# Tuning a minibinder against a mechanosensitive channel

The target is a mechanosensitive ion channel family protein from Enterobacteriaceae.

Target sequence: MRDEPRSVSPGMSTDALNQEILQVSSQLLDKSRQAQQEQERAREIADSLNQLPQQQTDARRQLNEIERRLGTLTGNTPLNQAQNFALQSDSARLKALVDELELAQLSAITVRN

Starting binder, the first template: SREERQRRYRALFKALRRRAPGIPEETREELEDVLERLDAGEDVSSRTALMVAFLAVIRSAQARRRAILRRIA

In silico complex, binder last:
């Protein structure tokens, strides 16, 4: 006896099929959003990687200049001591920046597998 | 092998957490999420692991670079 067209077949009801279609549609939408996010991340990474060699060269040049200026500060005057402290602080910051740029290179090597 | 690759990702993400203390908190949370998935034995895709790692390093380096430029400018 077919009482209502709402419910069909003993294998899968119309409601169950509709729920499965909605579930698949939601999964496809989520995968599309994930793909867009990956494309945006890839573009940001590519732009940054194009800038990293210049940023690394600039940071090393600035570090070399600071080290040269530290080498020219002689004597124990208060002016030289103040300049020495400021240059050492800048040198420490630049060394940390160079280290972080090297971590980016290590990450690229890890991913080439 | 997959097991060797996942072990390298775990070591890489631990090193990133240790060596980039200036990263924004939101980026640190992304690193911790990847580490939790690796600890749970989940297979984190290489593409996702790379993107999260690179963004963490890049954002930390850019924040540090901006701070240095403000000081010496």
């Amino acid at each position: 006896m077919r009482d209502e067209p709402r419910s069909v077949s003993p294998g899968m009801s119309t409601d169950a099929l509709n729920q499965e279609i909605l579930q698949v549609s939601s999964q496809l939408l989520d995968k599309s959003r994930q793909a867009q996010q990956e494309q945006e991340r890839a573009r940001e990474i590519a732009d940054s990687l194009n800038q990293l060699p210049q940023q690394q060269t600039d940071a090393r040049r600035q570090l070399n200049e600071i080290e040269r200026r530290l080498g020219t500060l002689t004597g124990n005057t208060p002016l030289n001591q103040a300049q020495n402290f400021a240059l050492q602080s800048d040198s420490a910051r630049l060394k940390a920046l160079v280290d972080e740029l090297e971590l980016a290179q290590l990450s690229a090597i890890t991913v080439r597998n | 092998s997959r097991e060797e690759r996942q072990r390298r990702y775990r070591a890489l993400f631990k090193a990133l957490r240790r060596r980039a203390p200036g990263i924004p908190e939101e980026t640190r949370e992304e690193l911790e999420d990847v580490l939790e998935r690796l600890d749970a034995g989940e297979d984190v895709s290489s593409r996702t692991a790379l993107m999260v790692a690179f963004l963490a390093v890049i954002r930390s380096a850019q924040a540090r670079r901006r701070a240095i430029l403000r000081r010496i400018a």

None of these binders has been made or tested, so every structure and binding effect is a computed prediction.

## Helices 1 and 3 at the interface

What happens with R8M and Q62E? The binder's R8, on helix 1, grazes target T110 and N113, while its Q62, on helix 3, hydrogen-bonds to target Q55.

Result: This variant is expected to be a weaker binder. Its position on the target is uncertain, and although a disturbed hydrogen bond could contribute, neither mutation can be singled out.

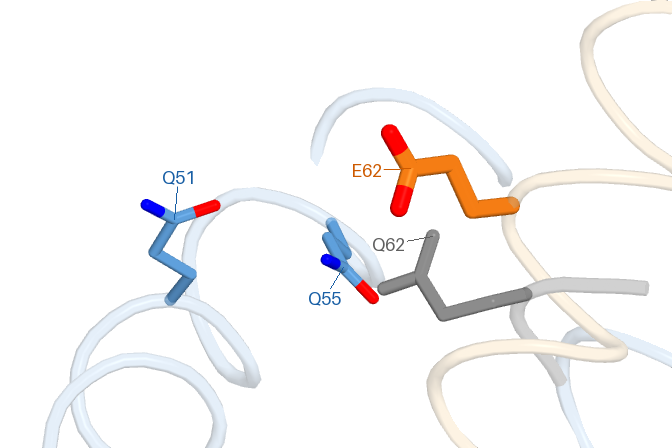
Binder Q62E near target Q51 and Q55, with the old side chain gray, the new one orange and target residues blue. Throughout, dashed lines are the polar contacts of just the one model drawn; the discussion ignores those that don't recur across predictions.

How about R19K with V57A? On helix 1, R19 rests against target L103, and on helix 3, V57 touches both L103 and A104.

Result: A weaker binder is expected, with no reliable model of the complex. Trimming valine to alanine may leave a gap in the nonpolar packing, though the pair does not isolate that effect.

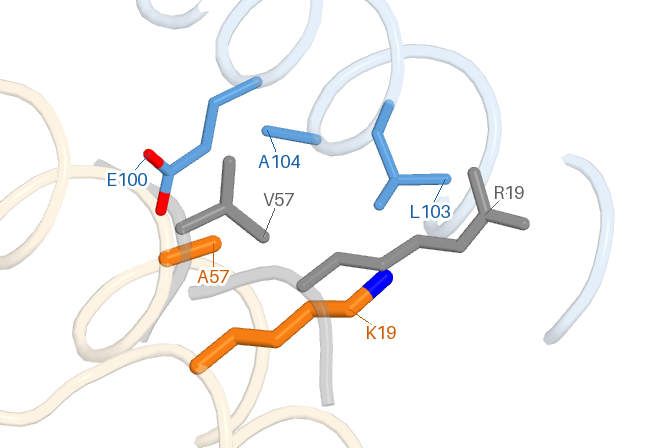
Binder V57A and R19K beside target E100, L103 and A104.

What do L50F and R71F do at opposite ends of helix 3? L50 touches target V111. R71 forms a salt bridge with target D90 but also lies against the like-charged R93.

Result: The variant is expected to be a much stronger binder and becomes the template. F50 reaches target I45, S107, A108 and V111, taking over S107 and A108 from binder F54, while F71 has no steady partner here. Binder Y9 gains contact with target V111, and binder R8 hydrogen-bonds to the target backbone at T110 and N113. The ring at 50 may fill this surface better, and removing R71 may ease repulsion, but their shares are unknown.

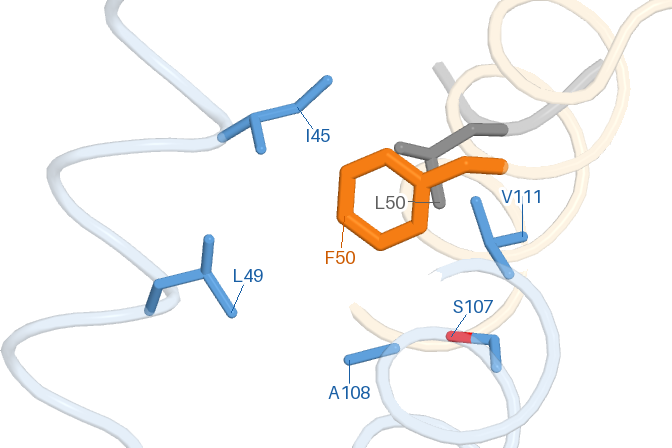
Binder L50F among target I45, L49, S107, A108 and V111.

What follows from L16F and Q62N? L16, on helix 1, sits against target L103, and binder Q62 now only brushes target Q51.

Result: The pair is expected to give a weaker binder. F16 still meets L103, and N62 grazes target Q55, to which binder R65 now hydrogen-bonds. Binder R8 loses its bond to target T110, perhaps because the bulkier ring nudges helix 1.

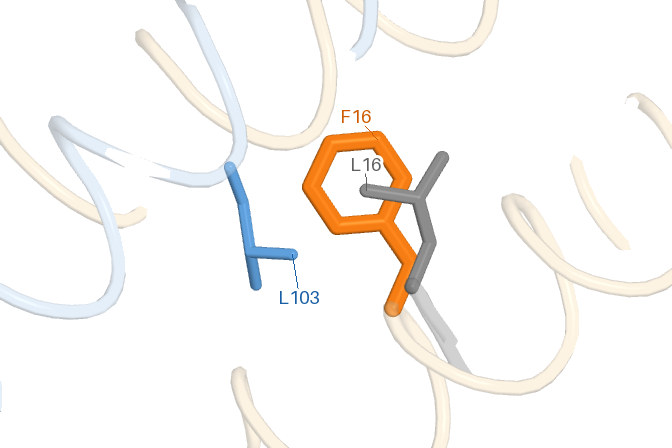
Binder L16F next to target L103.

What if R8K is paired with R64H? R8 bonds to the target backbone at T110 and N113. R64, on helix 3, lies along target A96, L97 and E100, forming a salt bridge with the last.

Result: A much weaker binder is expected, and its placement is unresolved. Lysine has fewer hydrogen-bonding options than arginine, and histidine is shorter and mostly neutral, so either site could suffer.

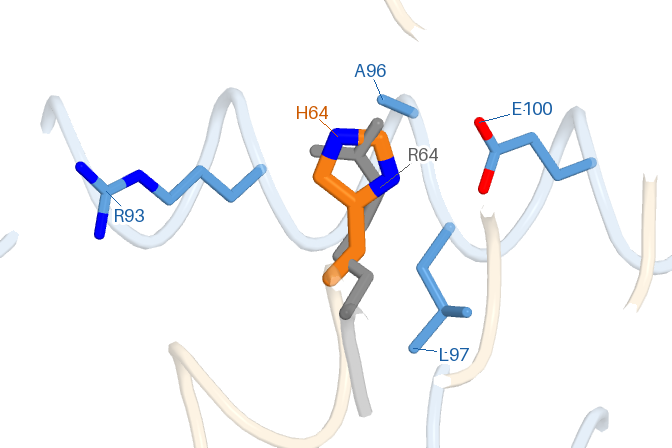
Binder R64H with target R93, A96, L97 and E100.

## Along helix 3

What does one added hydroxyl do in F54Y? The binder's F54 nestles among target I45, S48, L49 and A104.

Result: This mutation alone is expected to make a much weaker binder. No dependable bound structure emerges, but the largely nonpolar site probably lacks room or a suitable hydrogen-bond partner for the hydroxyl.

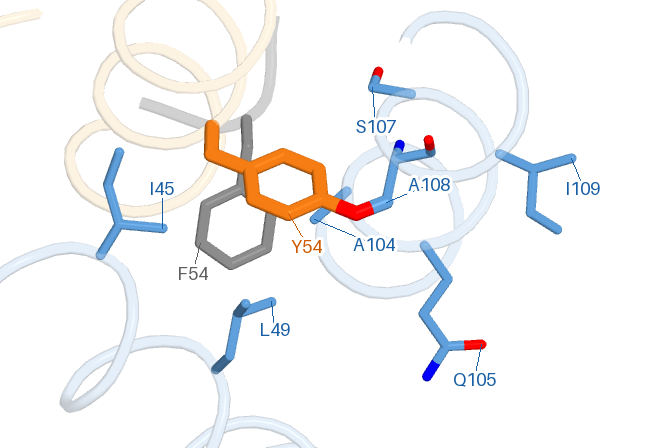
Binder F54Y amid target residues including I45, L49, A104 and A108.

How do A20I and L69Y compare with the template? A20, in a binder loop, skims target E100, and L69, on helix 3, just reaches the target's Q62.

Result: The variant is expected to be a comparable binder, so the template stays. I20 lightly touches target E100 and L103, and Y69 packs against and hydrogen-bonds to target Q62. Binder F50 loses target S107. The new bond may do little more than replace bonds to water.

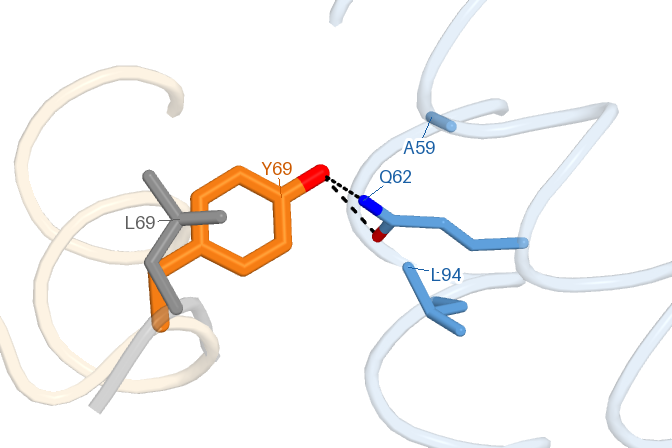
Binder L69Y near target A59, Q62 and L94.

What comes of R8I with L55R? R8 holds the target backbone at T110 and N113, while L55 lies across target R41, E44 and I45.

Result: The expectation is a much weaker binder, with no trustworthy placement. Isoleucine cannot make side-chain hydrogen bonds, and arginine at 55 would bring positive charge near target R41. Either could be responsible.

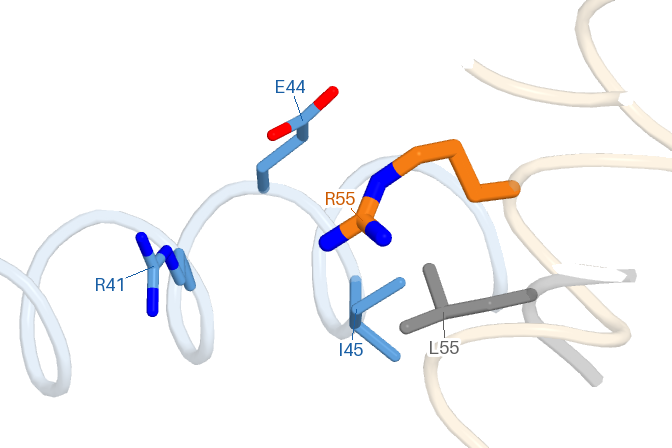
Binder L55R facing target R41, E44 and I45.

And M51W by itself? The binder's M51, early in helix 3, leans on target R41 and I45.

Result: It is expected to be a much weaker binder. The new contacts cannot be determined, but a broad, rigid tryptophan plausibly fails to fit where flexible methionine does.

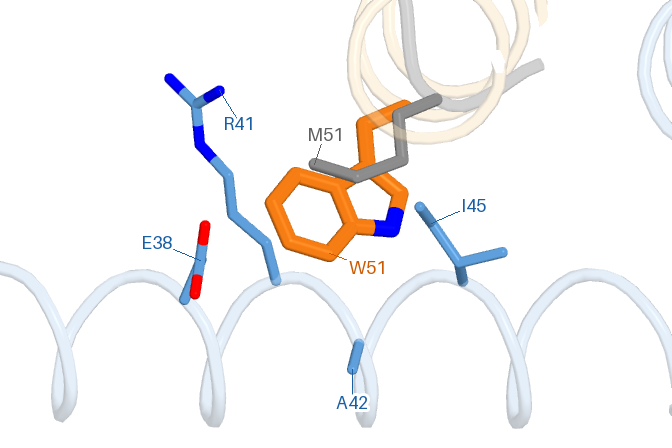
Binder M51W beside target E38, R41, A42 and I45.

## Helix 1 and the patch around target T110

What is the effect of R8K and L12E? Beside R8 and its bonds to target T110 and N113, binder L12 covers target L106, S107 and T110.

Result: This variant is expected to be a much weaker binder and finds no convincing position. Burying a charge in place of leucine is a likely cost, although R8K may also contribute.

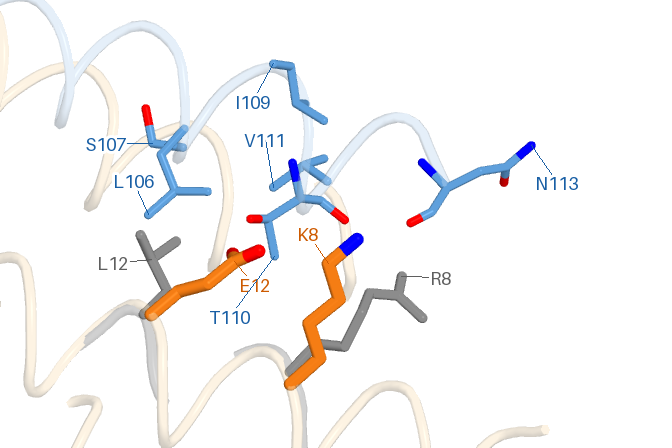
Binder L12E and R8K overlaid on the template's pose, near target L106, S107, T110 and N113.

Does the choice of ring matter in Y9H? The binder's Y9 rests on target T110 and V111.

Result: Histidine is expected to give a much weaker binder. The bound arrangement is unclear, but the smaller, more polar ring probably covers these residues less well.

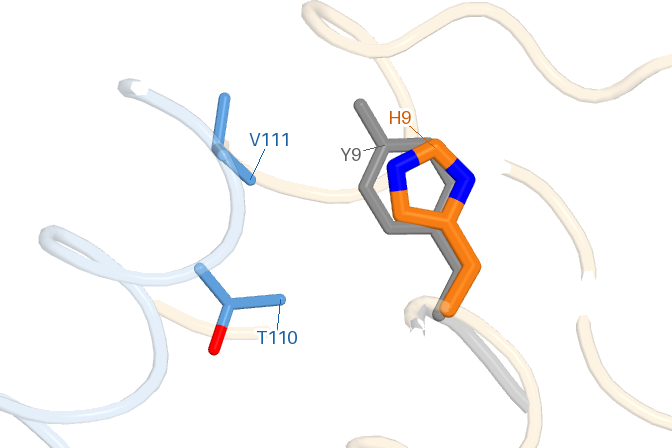
Binder Y9H overlaid on the template's pose, with target T110 and V111.

## Around target L103 and L94

Where do R19K and I72M lead? R19 touches target L103, and I72, at the end of helix 3, meets target D90 and L94.

Result: The variant is expected to be a stronger binder, and both mutations enter the template. K19 keeps L103, while M72 has no consistent contact in this model, so the contacts do not explain the gain. Since K19 is acceptable here, V57A looks the likelier cause of the earlier setback.

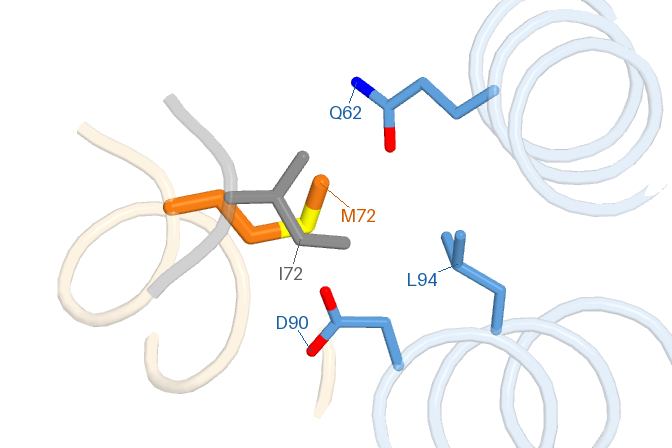
Binder I72M with target Q62, D90 and L94.

What about A15E and I68Q? A15, on helix 1, has no steady target partner, whereas I68, on helix 3, fits against target R93, L94 and L97.

Result: A weaker binder is expected. E15 reaches target L103, and Q68 keeps R93 and L94 and adds a hydrogen bond to R93, but loses L97. Binder Q62 and R65 also let go of target Q55. The new polar bond may not repay the lost nonpolar packing.

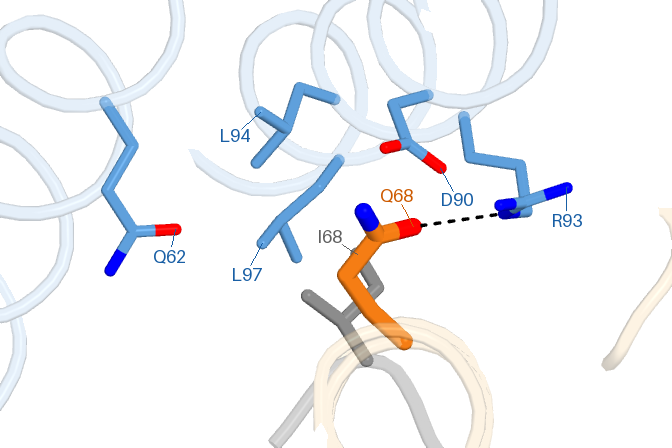
Binder I68Q among target residues including R93, L94 and L97.

What happens when L16I moves a side-chain branch? The binder's L16 presses against target L103.

Result: This variant is expected to be a stronger binder and becomes the template. I16 retains L103 and binder A20 settles onto target E100, although binder Q62 and R65 lose target Q55. Given the L16F variant, shape seems more useful here than added bulk.

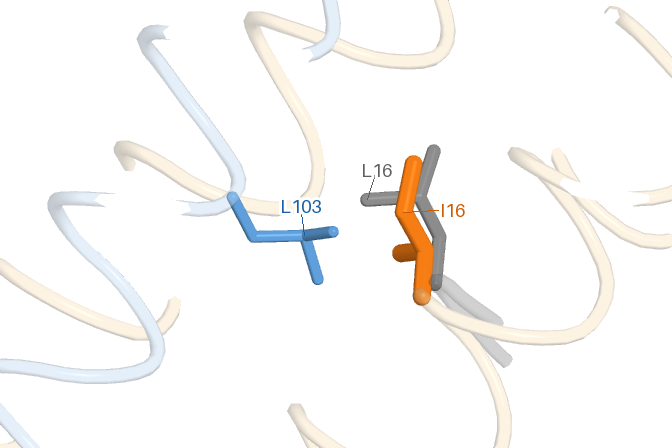
Binder L16I against target L103.

## The edges of the interface

How does the template respond to R8F and R59F? R8 now only grazes target T110 and N113. R59, on helix 3, forms a salt bridge with target E44 while sitting close to the positive R41.

Result: The variant is expected to be a much weaker binder, without a reliable bound model. Losing the salt bridge may outweigh any relief from repulsion, though R8F could matter too.

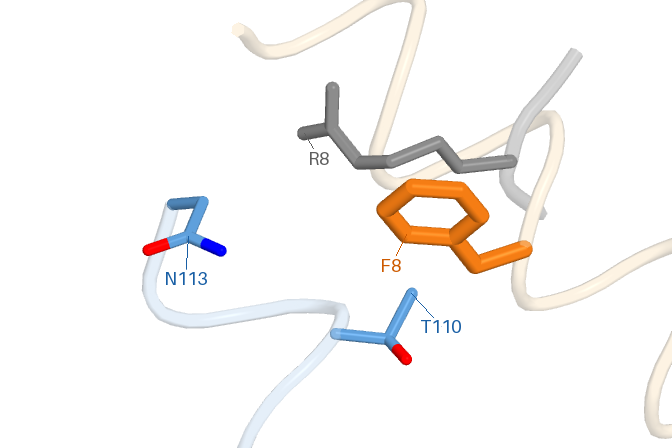
Binder R8F overlaid on the template's pose, beside target T110 and N113.

What changes with P21G and M51E? The binder's loop residue P21 brushes target E100, and its M51 contacts target I45.

Result: An about equally strong binder is expected, and neither mutation is kept. G21 still skims E100, while E51 keeps I45 and forms a salt bridge with target R41. Binder K19 pairs with target D99, but A20 loses its packing on E100. The cost of pulling charges from water may offset the new bridges.

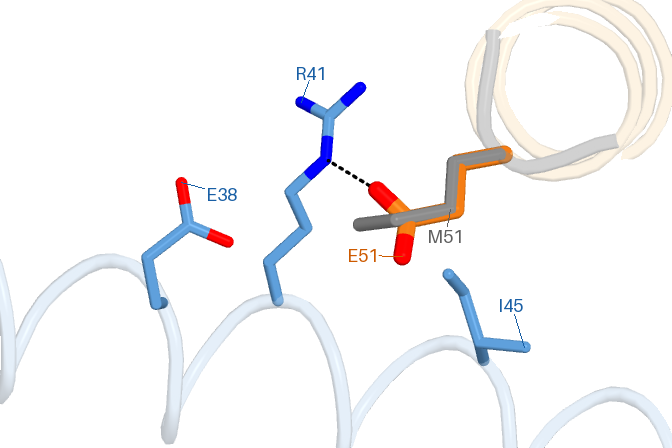
Binder M51E near target E38, R41 and I45.

What do K14R and A15L do on helix 1? K14 has no regular target contact, and A15 only just reaches target L103.

Result: The variant is expected to be a similar binder, leaving the template unchanged. R14 finds no steady partner and L15 rests on L103, while binder A20 loses its packing on target E100. The gain and loss may cancel.

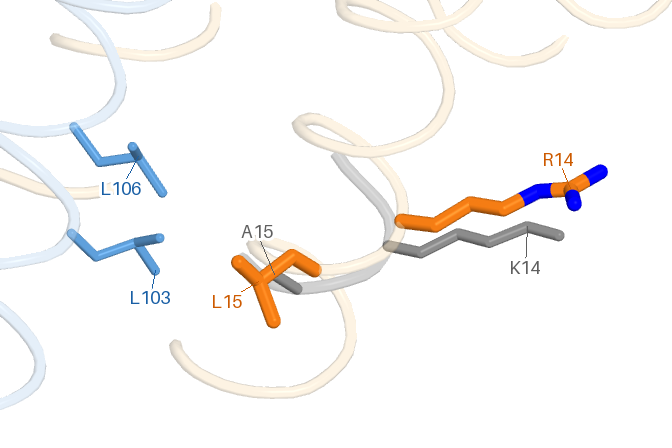
Binder A15L and K14R with target L103 and L106.

## What this target wants

The best design carries L16I, R19K, L50F, R71F and I72M, and is expected to be a much stronger binder than the start. In its confidently modelled interface, F71 does touch target R93, and M72 meets target D90 and L94.

Final sequence: SREERQRRYRALFKAIRRKAPGIPEETREELEDVLERLDAGEDVSSRTAFMVAFLAVIRSAQARRRAILRFMA

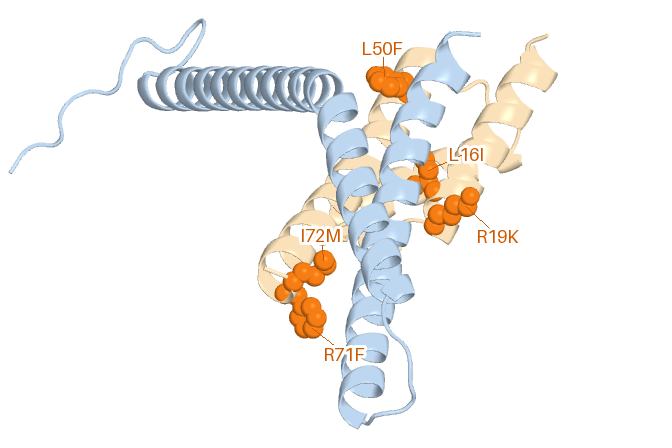
The final complex, with the target pale blue, the binder pale orange and side chains that differ from the start as orange spheres.

The predictions favor closely fitted nonpolar side chains on two binder helices. On helix 3, that means phenylalanine at 50 and 54, spanning target I45 and the stretch from A104 to V111, supported by L55, V57 and I68. On helix 1, they favor Y9 and L12 around target T110, and isoleucine at 16 against target L103.

They also favor keeping binder R64 opposite target E100, R59 opposite E44, and R8 near T110 and N113, although these arginines change only in paired mutations.

The clearest things to avoid in the binder are a hydroxyl on the ring at 54, tryptophan at 51 and histidine at 9. Paired mutations also caution against charge at 12 or 55, a smaller residue at 57 and a polar one at 68. Extra contacts at the edges bring little predicted benefit, so the fit of the nonpolar face comes first.